Engineer: The target is a polyketide cyclase/dehydrase: MALAKVSKEFPVAPDRVWTVLTDPHRFEQWLTVHTKWKELPPAQLSAGATMTEVLSIMGMANTITFTVVDYDAPNTTKFSGTGMAGAQISFTLTVTPQGDNNSLVTIDAEFISQMMVGAIGGAIERASTRELDASLTKLAGLLA

The starting nanobody, numbered sequentially along its chain: EVQLVESGGGLVQAGGSLRLSCVASGITVEKAMLAWYRQPPGNERDWVATILLGLTSYADSVKGRFTVSRDNAKNTLYLQMNSLEPEDTATYYCWDYSNDIWGQGTLVTVSS

Folding the sequences together gives this model.
């Protein structure tokens, strides 16, 4: 198991952050682990929607079909999917208001596979944390 | 085209040793996340070991007996199997995570 959780405060209203953060067509502009969509997701997400994405961490690509398992706009959404060889992957995106013009954005990533234990799991956790931190920095630039 | 070719399997007595090889083409073993799996007769494939950037992980059933290594110049992954037991009898496969490519497998038979 590998777990990565990152947070960043944005001097941006929560609704504006939510609109950009949860638009899958914008992932290529800020989400560093995103490589491409194999099937473009719907413009507006809802629970039960599916999408097929190629992710890359540490140069390792994996194709995952995600299902939106929770969609609570404008607060949080969760995607879950199964990658190659039964690897299970989920992302939770959360916007927490910090006043009218300030937001805390949190990304939780979870990777579950027999192969991702011990030292391998630790390396994936560190790399994912670094990638998601960089992604939040890019998102902040996009919203500025 | 990514290809993985296993070799080195054979018949060995319990307590013995074998080294399996997995020769890769179309990927660079040094940068790949690669794994060994095994399929005992009549059973599902079981994870054995993984290597990523010099880091290794092992299934509990093989810890201390099996060692994964690689030779980057030969673009080859190895599985050194020591203290073999009859329950280690299986077809052994190498697998590339990123491309979801399996080799054809190499049969290891451990006799008492």
């Amino acid at each position: 198991m590998a777990l990565a959780k990152v947070s960043k405060e944005f001097p941006v209203a929560p609704d504006r952050v939510w609109t950009v953060l949860t638009d899958p067509h914008r992932f290529e502009q800020w989400l560093t682990v995103h490589t491409k969509w194999k099937e473009l997701p719907p413009a507006q997400l809802s629970a039960g929607a599916t999408m097929t994405e190629v992710l890359s961490i540490m140069g390792m690509a994996n194709t995952i079909t995600f299902t939106v398992v929770d969609y609570d706009a404008p607060n949080t959404t969760k995607f879950s999917g199964t990658g190659m060889a039964g690897a299970q992957i989920s992302f939770t995106l959360t916007v927490t208001p910090q006043g009218d013009n300030n937001s805390l954005v949190t990304i939780d990533a979870e990777f579950i596979s027999q192969m991702m234990v011990g030292a391998i799991g630790g390396a994936i956790e560190r790399a994912s944390t670094r990638e998601l931190d960089a992604s939040l920095t890019k998102l902040a630039g996009l919203l500025a | 085209e990514v290809q993985l070719v296993e070799s080195g399997g054979g018949l060995v007595q319990a307590g013995g040793s074998l080294r399996l090889s997995c020769v890769a083409s179309g990927i660079t073993v040094e940068k790949a996340m690669l794994a060994w799996y095994r399929q005992p007769p009549g059973n599902e494939r079981d994870w054995v070991a993984t290597i990523l950037l010099g880091l290794t992980s092992y299934a509990d059933s093989v810890k201390g007996r099996f060692t994964v290594s690689r030779d980057n110049a030969k673009n080859t992954l190895y599985l050194q199997m020591n203290s073999l037991e009859p329950e280690d009898t299986a077809t052994y496969y190498c697998w590339d995570y990123s491309n979801d490519i399996w080799g054809q497998g190499t049969l290891v038979t451990v006799s008492s």

Analyst: None of these binders has been made or assayed, so every structure and binding effect here is a prediction.

Engineer: What does S57→E do in the binder's CDR2?

Analyst: The modelled interaction gets stronger. Serine hydrogen-bonds to the backbone of target V117. Glutamate bonds to the backbone of A119 instead and lies against V117, G118 and I120, where a target loop runs into a helix. Its longer reach probably lets it combine packing with a polar contact. This mutant becomes the reference.

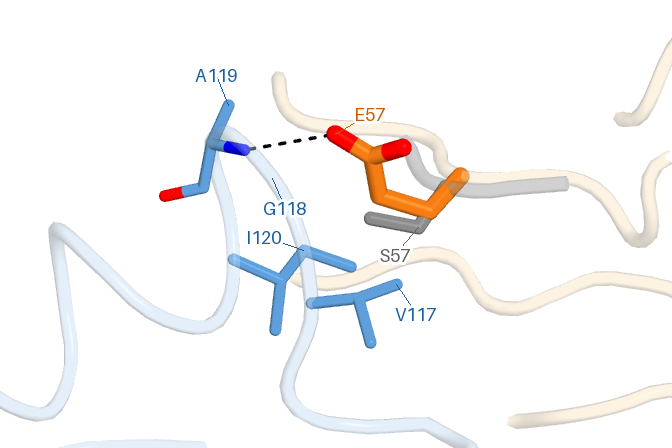
S57→E beside target V117, G118, A119 and I120, with the old side chain gray, the new one orange and the target blue. Throughout, dashed lines are the polar contacts of just the one model drawn; the description keeps to bonds found in a majority of the models.

Engineer: What about I51→K, also in CDR2?

Analyst: The modelled interaction is essentially unchanged. Isoleucine only grazes target I120, and lysine finds no lasting partner, so this side chain seems to contribute little. Binder S98 also loses its hydrogen bond to the backbone of target A61, without evident cost. The reference stays.

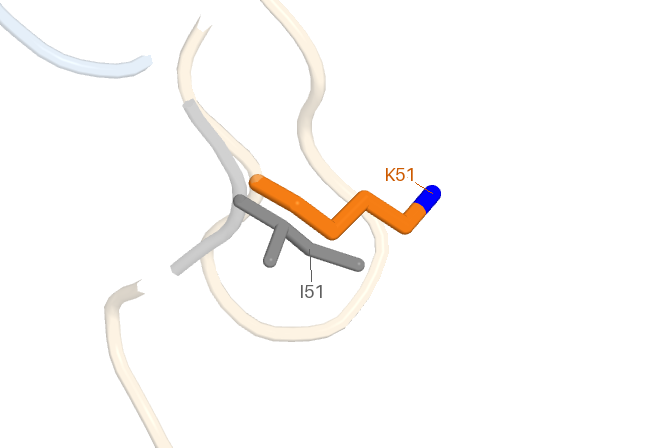
I51→K, with no target residue near enough to draw.

Engineer: And I51→W together with D100→N in CDR3?

Analyst: Again the modelled interaction holds about level. Tryptophan makes no steady contact, while asparagine rests on target M84 as aspartate does, and binder L52 loses touch with target M58. Asparagine is nearly aspartate's shape, which hints that charge is dispensable at 100. Neither mutation is kept.

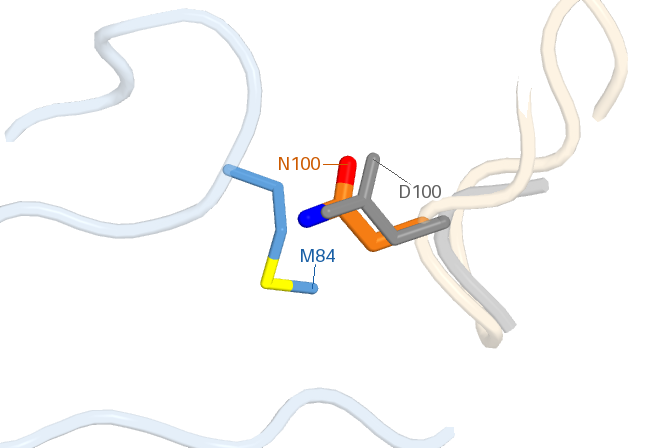
D100→N next to target M84.

Engineer: How does L53→R in CDR2 with W95→Q in CDR3 fare?

Analyst: This pair strengthens the modelled interaction. Leucine only brushes target M58, whereas arginine hydrogen-bonds to its backbone. Glutamine gives up tryptophan's packing on target M84, A85 and M115, just skimming the last two, but binder Y97 now packs against M84 and A85. The new bond may help, as may the room left for Y97, and their effects can't be separated. Both mutations enter the reference.

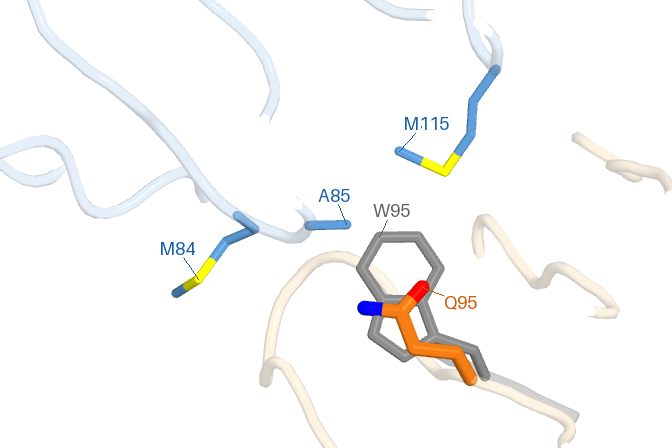
W95→Q among target M84, A85 and M115.

Engineer: What happens with G54→T, E57→A and Y97→F?

Analyst: The modelled interaction gets weaker. Binder position 54 has no steady contact either way. Alanine at 57 retains only target I120, losing V117, G118 and the bond to A119. Phenylalanine at 97 keeps most of tyrosine's packing but loses target A87 and the hydrogen bond to N62. Shortening 57 is a plausible cause, though it isn't isolated, and the mutant is dropped.

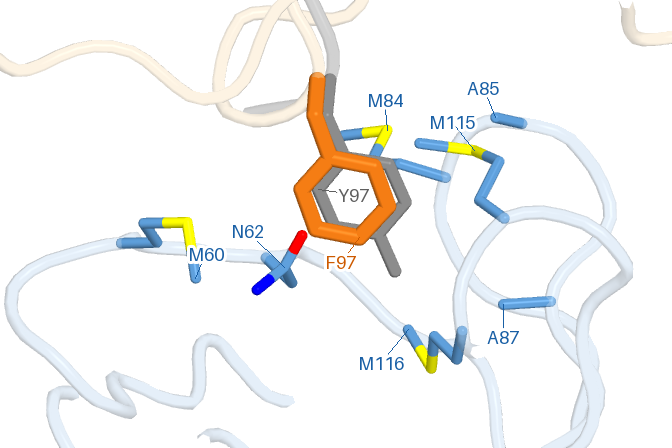
Y97→F amid target M60, N62, M84, A85, A87, M115 and M116.

Engineer: What does D100→Q do by itself?

Analyst: It makes the modelled interaction much weaker. Glutamine still packs on target M84, and adds both packing on A85 and a hydrogen bond to its backbone, so the contacts don't explain the loss. Since asparagine is tolerated in the earlier pair, extra length is a likelier problem than lost charge. D100 stays.

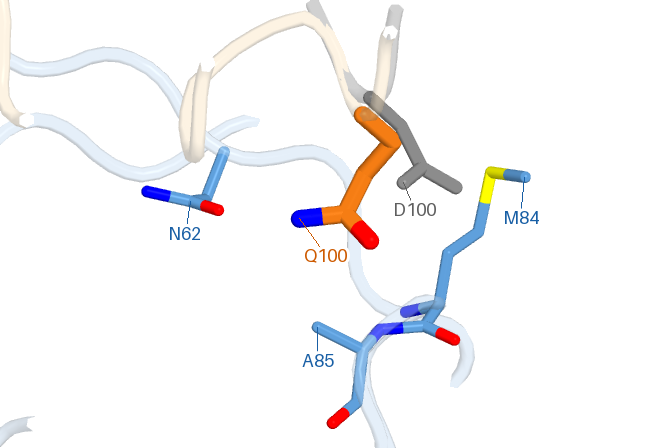
D100→Q near target N62, M84 and A85.

Engineer: And Y97→F with S98→T, both in CDR3?

Analyst: A weaker modelled interaction results. Phenylalanine stays on target A85, A87, M115 and M116 but leaves N62 and M84. Threonine still touches target A61 but lacks serine's bond to its backbone. Binder M33 gains target I124, yet CDR3 has lost hydrogen bonds to the strand carrying A61 and N62, which may be the cost. The reference is unchanged.

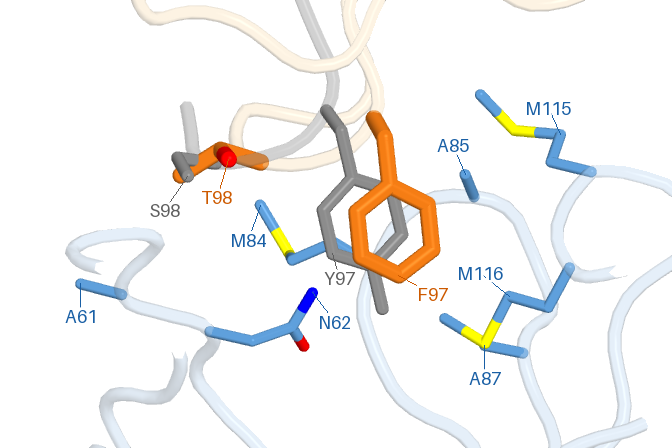
Y97→F and S98→T with target A61, N62, M84, A85, A87, M115 and M116.

Engineer: What comes of A35→Q in CDR1, T50→F and Y97→W?

Analyst: The modelled interaction is far weaker, and no reliable pose emerges, so the new contacts are unknown. In the reference, binder A35, T50 and Y97 all lie against or close to target M115. Enlarging them together may crowd that methionine, but this is a guess. None is kept.

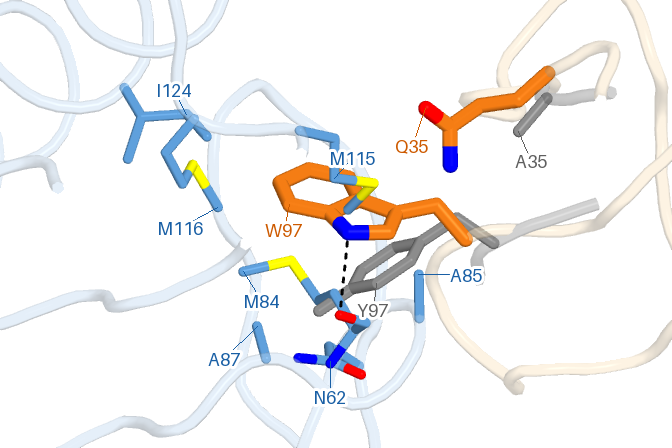
Y97→W and A35→Q with target N62, M84, A85, A87, M115, M116 and I124.

Engineer: How about L55→M in CDR2 with S98→W?

Analyst: The modelled interaction weakens sharply. Methionine keeps leucine's contacts with target A119 and I120 and reaches A123. Tryptophan trades serine's bond to target A61 for packing on target I57, M60, N62, M84 and I124, plus a backbone bond to N62. Meanwhile binder Y97 leaves N62 and bonds to target S113. The bulky ring may be disturbing how CDR3 sits, despite its wider contact. The reference stands.

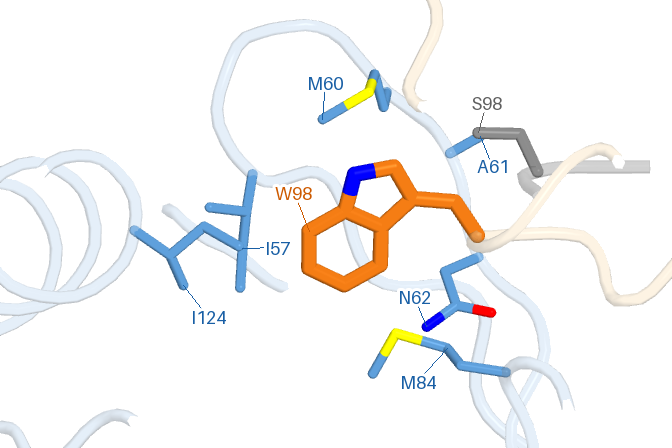
S98→W among target I57, M60, A61, N62, M84 and I124.

Engineer: What if L55→M and S98→W come with D100→I?

Analyst: Compared with the reference, the modelled interaction is again much weaker. The binder shifts on the target, and while M55 makes the same contacts, W98 now meets target I57, M60, N62, I89 and F111. Isoleucine at 100 touches target G83 instead of M84, and binder Y97 loses both N62 and M84. The added hydrophobic surface apparently can't make up for the displaced loop, and nothing is carried forward.

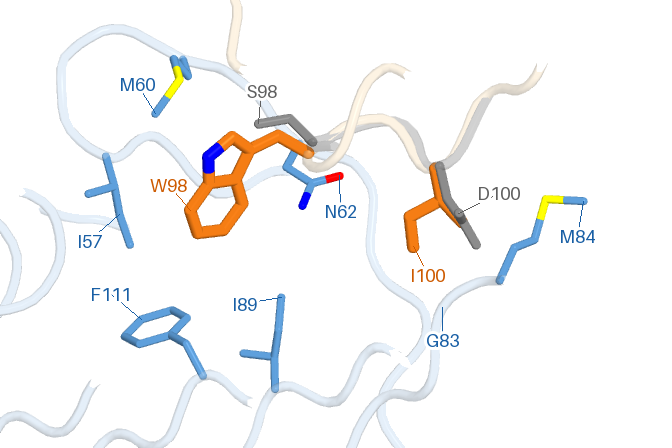
S98→W and D100→I with target I57, M60, N62, G83, M84, I89 and F111, the old binder overlaid on the new pose.

Engineer: What is the effect of A32→S in CDR1, Y97→F and N99→H?

Analyst: The modelled interaction gets much stronger. Binder position 32 has no steady contact before or after, and histidine at 99 only grazes target M84 and A85, where asparagine had no steady partner. Phenylalanine leaves those two residues but packs on target N62, A87, M115 and M116, and bonds to N62 through the backbone, which needs no hydroxyl.

Elsewhere, binder T50 gains a bond to the backbone of target M115, M33 reaches I124 and Q95 settles on A85, while W47 loses M115. Y97→F also appears in weaker mutants, so the gain may come from its partners or from the combination reseating the interface. All three join the reference.

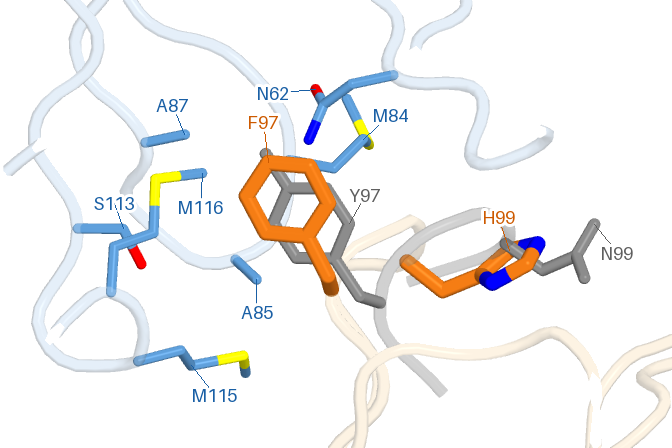
Y97→F and N99→H with target N62, M84, A85, A87, S113, M115 and M116.

Engineer: And G54→T on its own?

Analyst: It leaves the modelled interaction about where it is. Neither glycine nor threonine holds a contact with the target, which suggests this mutation contributes little to the earlier loss alongside E57→A and Y97→F. The reference keeps glycine.

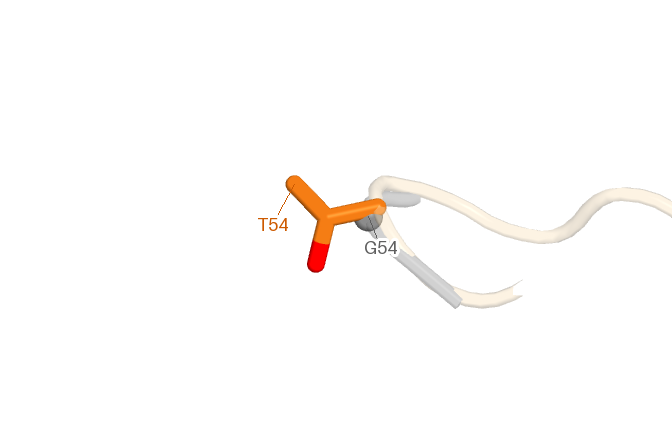
G54→T, with no target residue within drawing range.

Engineer: What do L52→Y, E57→T and S98→A do?

Analyst: They weaken the modelled interaction greatly, leaving no trustworthy pose. In the reference, binder L52 nestles among target M58, M60, I120 and I124, a greasy patch that may not suit a larger, hydroxyl-bearing ring. Threonine lacks the reach of E57, and alanine lacks the hydroxyl of S98 for bonding to target A61. Any of these could matter, and all are discarded.

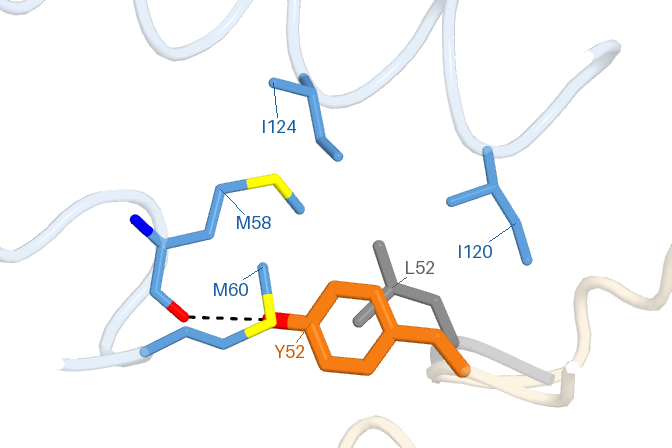
L52→Y with target M58, M60, I120 and I124.

Engineer: How does E57→L with S98→T and D100→Y turn out?

Analyst: Here too the modelled interaction is far weaker, and the binder can't be placed with confidence. In the reference, these positions hydrogen-bond to the backbone of target A119, A61 and A85, respectively. Leucine's side chain can't make such a bond, threonine adds a branch, and tyrosine is much longer than aspartate. Those are possible reasons only. The reference stays.

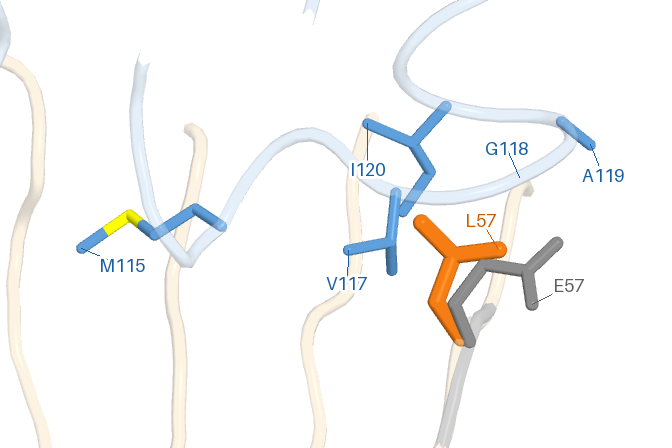
E57→L with target M115, V117, G118, A119 and I120, the mutant overlaid on the reference pose.

Engineer: What about I51→T with R53→V?

Analyst: The modelled interaction becomes much weaker. Threonine skims target I120 just as isoleucine does, but valine loses arginine's packing and backbone bond at target M58, making only glancing contact. Binder F97 gains target A85, while M33 loses M116, Q95 loses A85 and T50 loses its bond to M115. Since position 51 tolerates other substitutions, losing arginine is the likelier cause. Neither mutation is kept.

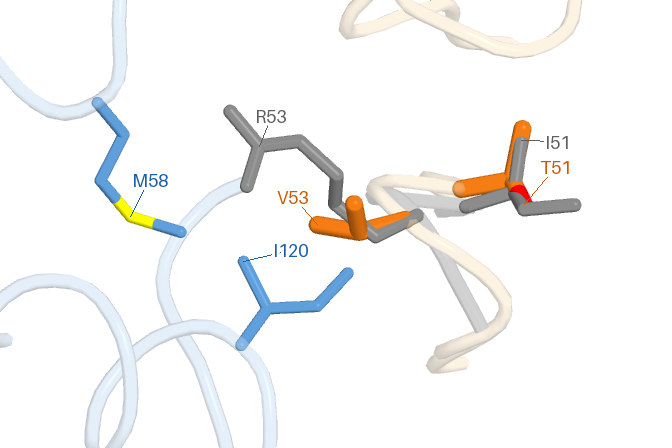
R53→V and I51→T with target M58 and I120.

Engineer: Which design comes out best overall?

Analyst: The one carrying A32→S, L53→R, S57→E, W95→Q, Y97→F and N99→H, whose modelled interaction is far stronger than the starting design's, with a confidently predicted interface: EVQLVESGGGLVQAGGSLRLSCVASGITVEKSMLAWYRQPPGNERDWVATILRGLTEYADSVKGRFTVSRDNAKNTLYLQMNSLEPEDTATYYCQDFSHDIWGQGTLVTVSS

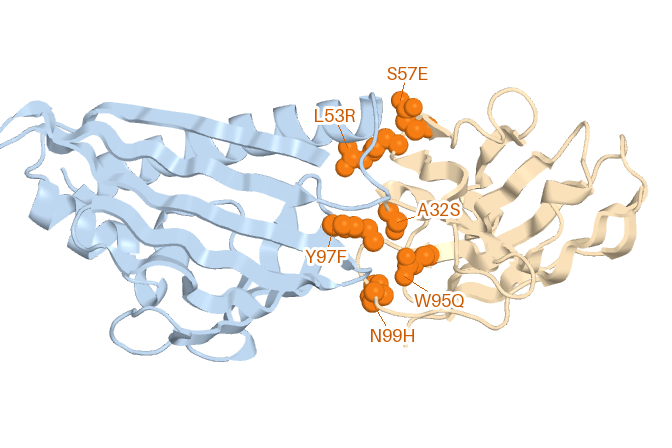
The final complex, with the target pale blue, the binder pale orange and the side chains that differ from the start as orange spheres.

Engineer: So what does this target want from a binder?

Analyst: The predictions favor hydrophobic packing on its methionine-rich surface, pinned by hydrogen bonds to its backbone. Binder M33 and L52 cover target M60 and I124, L55 rests on the helix at A119 and I120, and W47 meets Q114 and V117. Phenylalanine at 97, in the company of S32 and H99, lies on target M115 and M116, with Q95 alongside.

For the hydrogen bonds, they favor long polar side chains at binder 53 and 57, arginine reaching target M58 and glutamate reaching A119. Short ones suit 50, 98 and 100: threonine for target M115, serine for A61 and aspartate for A85. Binder positions 51 and 54 look tolerant.

They disfavor lengthening 100 and, judging from combined mutations, shortening 53 or 57, adding bulk at 98, or crowding target M115. Extra contacts alone are no guide to a stronger modelled interaction.